# Mutating a minibinder against a Chryseobacterium DUF3887 protein

A methionine sat at the heart of this site, on a helix lying beside an exposed strand edge. The target was a DUF3887 domain-containing protein from an unclassified Chryseobacterium, and the binder was a 93-residue minibinder.

Target sequence: MKYNIIILTAFLLLNCSFNSTRKNKEEDKIDAENITKQFYSILNKSDTRELYQLFGEKFFNITSKKQLEKMLYDISTECGSKVTNTKLKKWETFVSNGTDSRSEYVLLYIVQRNIKNTEEKITLEKENGNIKIVGYDVTLAK

Starting binder: DRRPDEPALFYDPARRRFYEFDGDDTRPRLYFSPALAALEERLRAAGIDPAENFRAYYRFARDFLRRSGFPQPFPDDEAGIDRAERRYRRFLA

Predicted starting complex, target first:
Amino acid sequence: MKYNIIILTAFLLLNCSFNSTRKNKEEDKIDAENITKQFYSILNKSDTRELYQLFGEKFFNITSKKQLEKMLYDISTECGSKVTNTKLKKWETFVSNGTDSRSEYVLLYIVQRNIKNTEEKITLEKENGNIKIVGYDVTLAK
Amino acid sequence: DRRPDEPALFYDPARRRFYEFDGDDTRPRLYFSPALAALEERLRAAGIDPAENFRAYYRFARDFLRRSGFPQPFPDDEAGIDRAERRYRRFLA
Repeated sequence: MKYNIIILTAFLLLNCSFNSTRKNKEEDKIDAENITKQFYSILNKSDTRELYQLFGEKFFNITSKKQLEKMLYDISTECGSKVTNTKLKKWETFVSNGTDSRSEYVLLYIVQRNIKNTEEKITLEKENGNIKIVGYDVTLAK
Repeated sequence: DRRPDEPALFYDPARRRFYEFDGDDTRPRLYFSPALAALEERLRAAGIDPAENFRAYYRFARDFLRRSGFPQPFPDDEAGIDRAERRYRRFLA
């Protein structure tokens, strides 16, 4: 009889621990900022091999390295290749721990570039425990 | 005052650039993303020119970008497409 009670209690505790969610927590934003800081640092070095390592499989399932290079070239042509300042304007995070764990991060920067300033949205997700860039969207700033 | 159909994506084949409207702003802004770079290549390969056939461009772009996880909604209704075409015609003028 004691085995059944202990087993049921352990089973209930395991179920409770598998379903938790947090949104917009500062520690999760900081985890994403560690990646985006590397992104802008590497972008200024023009090291495309090192840059690709920040991008996830989900990104490259949709977009080739050649297409990313074209995007970066076109941004450089219109807005400049040199990032001189970044300022986080808006951020959202969603971390769900359960049977299907997910970590999603959206960071929106105002970016000063040497020709024109931009708004740059970086979307990240955890892939195999590592935060990777899965989206990158750039528009002119006002 | 944002309208659901105001976020529209316009392709200029002469400049090989995409532009977006964002709500009440009547001036489209240059927009870059890797999905748009892929779309540009596909549009060129298919010979789709939005000035000649806006509806073919719109449906092609919408379907491609939805499969690519592009975040902006595209209206599916005929009225929304007609509004997007009218904005595109003004953009060309």

Every structure and outcome here came from computation, not from an assay. Each variant was built on the best design so far, called the reference, and compared with it. All mutations were in the binder.

## L to F at position 30, S to L at position 33

Binder L30 lay against target E78 and L140, pairing backbones with the latter, while binder S33 grazed target M71, Y136 and D137. Following these mutations, the binder was predicted to bind far less tightly.

No reliable pose emerged. Either larger side chain may have crowded the strand pairing.

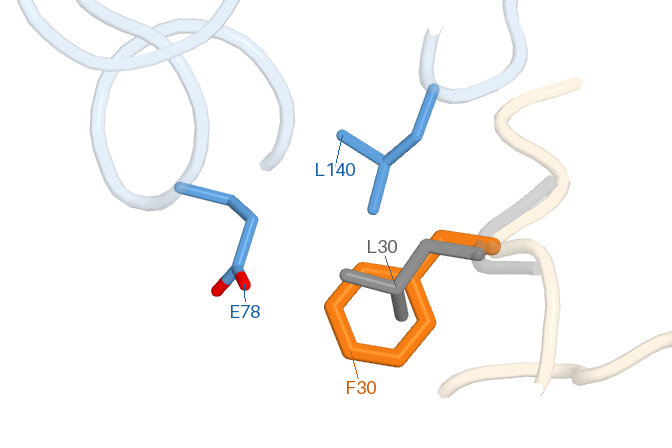
L to F at position 30 near target E78 and L140, with the old side chain gray, the new one orange and target residues blue. Dashes in these pictures mark polar contacts in a single prediction; the text follows the consensus of the predictions, so the two can differ.

## F to L at position 10, E to Q at position 20

Binder F10 had no lasting target contact, and binder E20 only brushed target T139. The verdict on this variant was better predicted binding, so it became the reference.

Neither position gained contacts, but binder A37 shifted from target Q67 to K70, which binder E40 and E41 also reached. The mutations may have resettled the first helix indirectly.

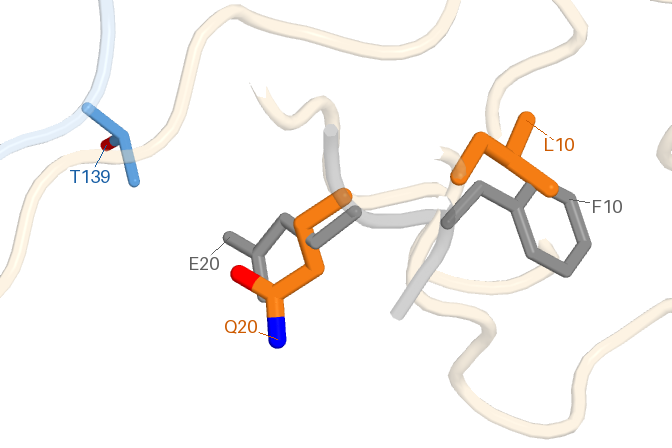
E to Q at position 20 and F to L at position 10, with target T139.

## D to E at position 25, A to V at position 37

Binder D25 made no steady target contact, while binder A37 rested on target K70. The binder with these mutations was expected to bind more avidly than the reference, and replaced it.

Binder V37 touched target Q67, K70 and M71, and binder E41 hydrogen-bonded to Q67, although some contacts elsewhere lapsed. With binder E25 still out of contact, valine's fuller packing was the likelier cause.

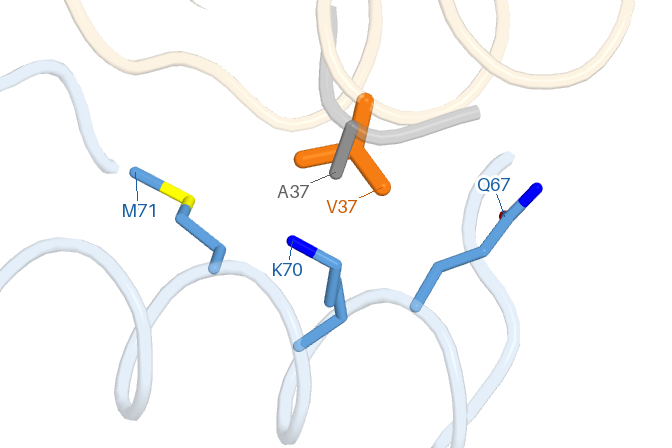
A to V at position 37, with target Q67, K70 and M71.

## E to A at position 52, N to D at position 53, F to L at position 74

None of these binder loop residues engaged the target. Relative to the reference, the mutations made the predicted interaction neither stronger nor weaker.

Their replacements made no contacts either, and were not kept.

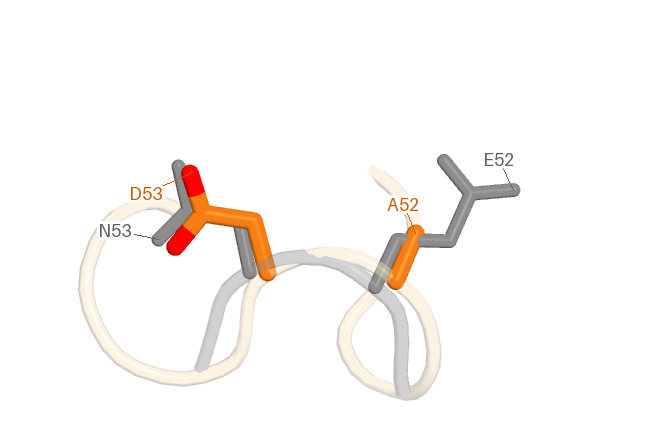
E to A at position 52 and N to D at position 53, with no target residue close enough to draw.

## L to Y at position 30, Y to M at position 31

Binder L30 lay against target E78 and L140, and binder Y31 against target T139. Once mutated, the binder was predicted to grip more loosely than the reference.

The new residues kept those partners. Binder D22 lost its salt bridge to target K142, while binder R29 gained one to target E119. These contacts did not clearly explain the decline.

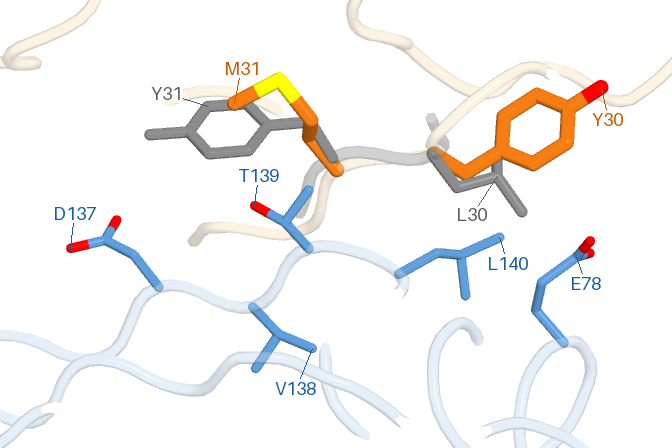
L to Y at position 30 and Y to M at position 31, with target E78 and D137 through L140.

## F to Q at position 21, A to L at position 35, S to V at position 68

In the reference, binder F21, A35 and S68 all lacked steady target contacts. Following these mutations, the binder was predicted to bind more tightly, and became the new reference.

Binder L35 reached target I62 and T63, and binder V68 also met I62. Binder R29 and Y31 gained hydrogen bonds to target T139 and D137, respectively. Covering the nonpolar isoleucine plausibly helped, though no mutation was tested alone.

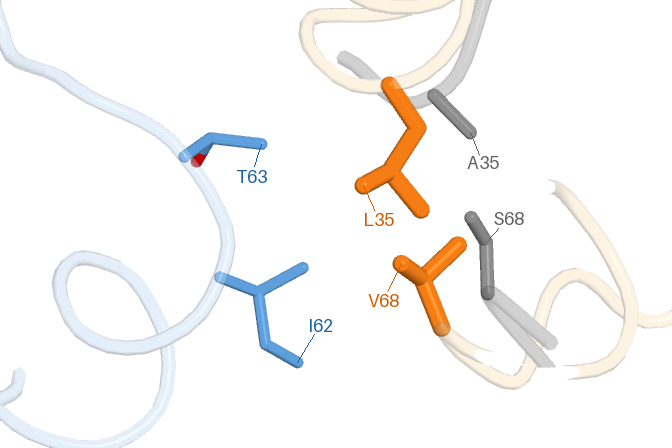
A to L at position 35 and S to V at position 68, with target I62 and T63.

## R to L at position 42, E to A at position 52, A to R at position 56

Binder R42, E52 and A56 had no regular target partners. This variant came out with far worse predicted binding.

It could not be placed confidently, which direct contacts did not explain. Alanine at position 52 had been tolerated earlier, so a disturbance of the binder's helices at position 42 or 56 seemed likelier.

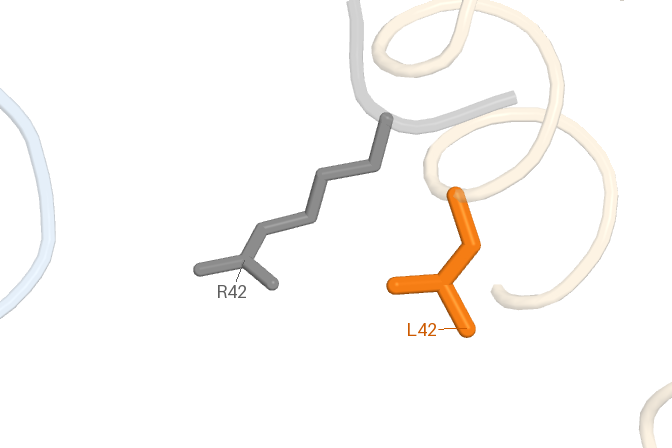
R to L at position 42, overlaid on the earlier design's pose, with no target residue close enough to draw.

## Q to R at position 20, A to R at position 56

Binder Q20 skimmed target T139, and binder A56 made no steady contact. With both arginines, the binder was expected to bind far less avidly than the reference.

Again the pose was uncertain. Arginine at position 56, shared with the previous variant, perhaps disrupted the binder's own packing.

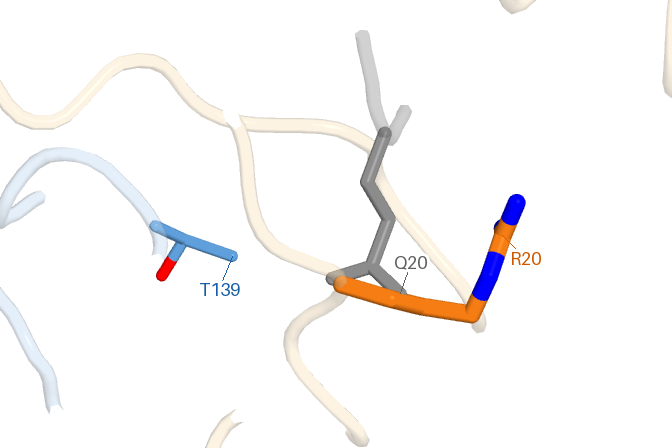
Q to R at position 20, overlaid on the earlier design's pose, with target T139.

## R to P at position 2, P to A at position 7

Binder R2 and P7 lay in a loop with no lasting target contact. The mutations left the predicted interaction about as strong as the reference's.

Both positions stayed uninvolved, and the salt bridge from binder D22 to target K142 vanished without evident cost. Neither mutation was kept.

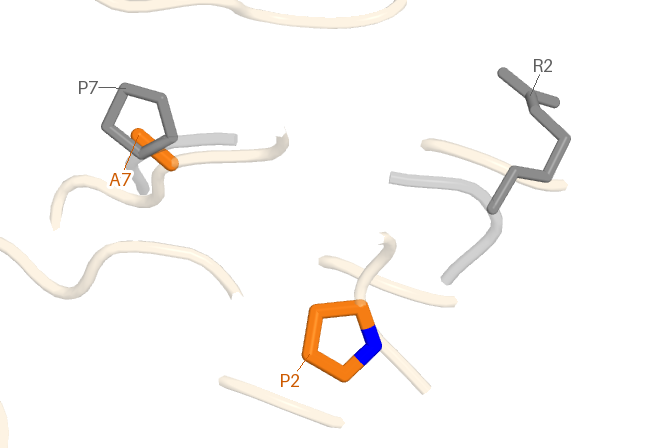
P to A at position 7 and R to P at position 2, with no target residue close enough to draw.

## Y to R at position 31, F to Y at position 70

Binder Y31 hydrogen-bonded to target D137 and lay against it and T139, while binder F70 only grazed D137. Once these mutations were made, the modelled grip was far looser than the reference's.

Binder Y70 took over the bond to target D137, but binder R31 hardly reached target V138 and T139, and binder R29 lost its bond to T139. A replacement hydrogen bond apparently could not make up for the ring's packing on the strand.

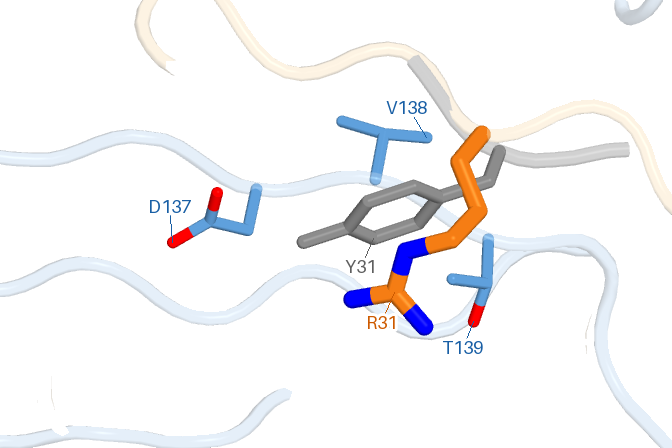
Y to R at position 31, with target D137, V138 and T139.

## R to E at position 27, E to A at position 52, Q to M at position 72

Binder R27, E52 and Q72 sat in loops without steady target contacts. Following the mutations, the binder was predicted to bind about as tightly as the reference.

No contacts formed, which probably explained why even a charge reversal mattered little. The reference stood.

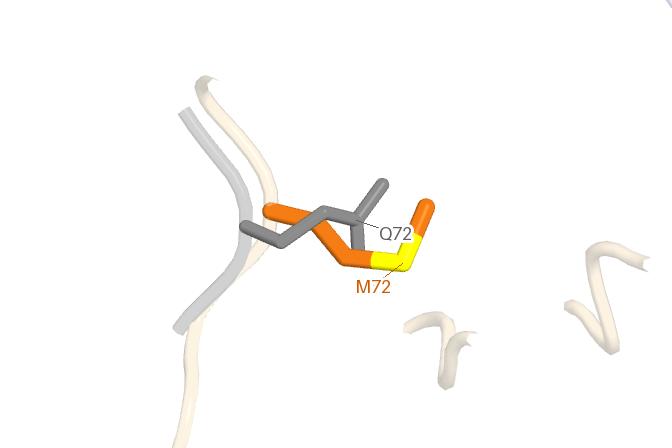
Q to M at position 72, with no target residue close enough to draw.

## P to A at position 7, Q to R at position 20, Q to M at position 72

Of binder P7, Q20 and Q72, only Q20 brushed the target, at T139. Predicted binding for this variant was about the same, so it was not adopted.

Binder R20 likewise skimmed T139, and target K142 traded binder D22 for E25. Tolerance of arginine here strengthened the suspicion that position 56 had caused the earlier losses.

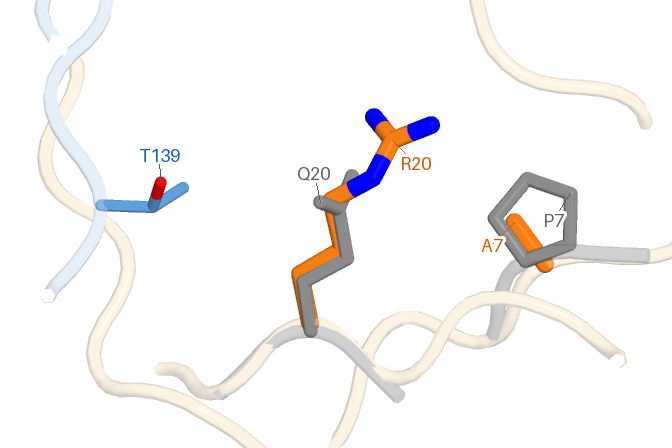
Q to R at position 20 and P to A at position 7, with target T139.

## R to I at position 29, L to H at position 30

Binder R29 formed a salt bridge with target E119, hydrogen-bonded to target T139 and the L140 backbone, and lay against L140 and K142. Binder L30 contacted target E78 and L140. The mutated binder was expected to bind far less avidly than the reference.

No dependable pose was found. Isoleucine could not supply arginine's polar bonds, and histidine probably suited the neighbouring target leucine poorly.

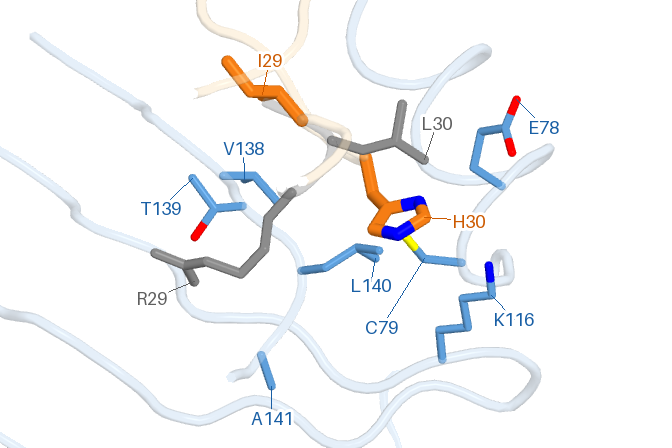
R to I at position 29 and L to H at position 30, overlaid on the earlier design's pose, with nearby target residues including E78, T139 and L140.

## R to M at position 17, R to V at position 29

Binder R17 formed salt bridges with target D74 and E78, and binder R29 with target E119. Relative to the reference, the mutations made the predicted interaction far weaker.

The binder had no convincing placement. Losing charge pairing on both the target's helix and its strands was a likely reason, though the two losses could not be separated.

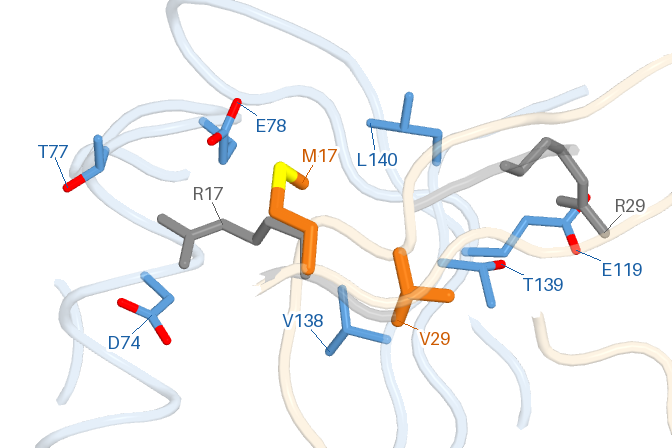
R to V at position 29 and R to M at position 17, overlaid on the earlier design's pose, with nearby target residues including D74, E78 and E119.

## F to Y at position 32, S to L at position 33

Binder F32 nestled among target M71, D74, I75, E78 and V138, pairing backbones with V138. Binder S33 lightly touched target M71, Y136 and D137. Once mutated, the binder was predicted to grip far more loosely.

The pose was unresolved. Tyrosine may have buried a hydroxyl unfavorably, but leucine at position 33, shared with the first variant, could have sufficed.

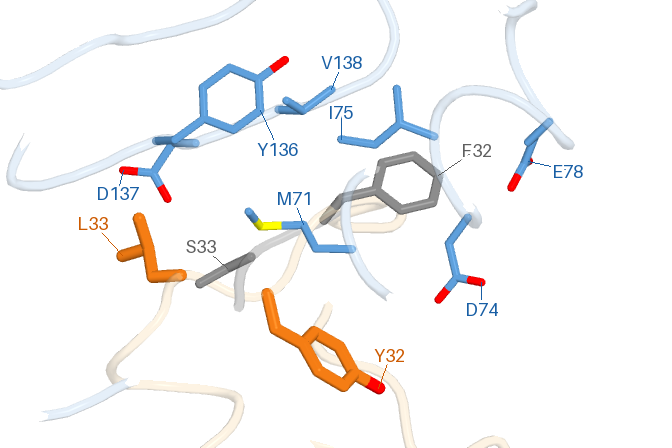
F to Y at position 32 and S to L at position 33, with nearby target residues including M71, I75 and V138.

## Y to F at position 31, P to K at position 34, V to A at position 37

Binder Y31 hydrogen-bonded to target D137, binder P34 sat against target F59, T63 and M71, and binder V37 met target Q67, K70 and M71. Following these mutations, the binder was predicted to bind far less tightly.

No trustworthy pose remained. The variant removed a bonding hydroxyl, put charge against a largely nonpolar patch and shrank the valine, any of which might have contributed.

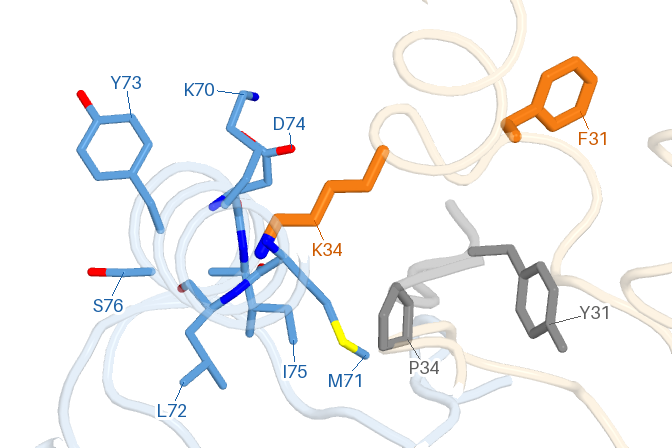
Y to F at position 31 and P to K at position 34, overlaid on the earlier design's pose, with target K70 through S76.

## The final design

The best design carried F to L at position 10, E to Q at 20, F to Q at 21, D to E at 25, A to L at 35, A to V at 37 and S to V at 68. Its interface was modelled confidently, and its predicted binding was far better than the starting binder's.

Final binder: DRRPDEPALLYDPARRRFYQQDGDETRPRLYFSPLLVALEERLRAAGIDPAENFRAYYRFARDFLRRVGFPQPFPDDEAGIDRAERRYRRFLA

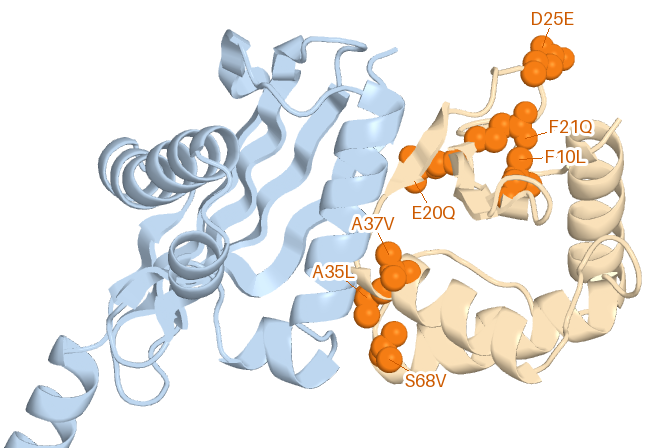
The final complex, with the target pale blue, the binder pale orange and side chains that differ from the start as orange spheres.

## What the target wanted

The predictions favored a binder strand paired with target V138 and L140. Along it, they favored arginine at position 29 for target E119 and T139, leucine at 30 against L140, tyrosine at 31 for D137, and phenylalanine at 32 among M71, I75 and V138.

Against the target's helices, they favored arginine at binder position 17 for D74 and E78, proline at 34 and valine at 37 around M71, and nonpolar side chains at 35 and 68 covering I62.

They disfavored rings at binder position 30, leucine at 33, lysine at 34, arginine at 56, and loss of the arginines at 17 and 29 or the tyrosine at 31. Because mutations always came in groups, each single-position preference remained an inference.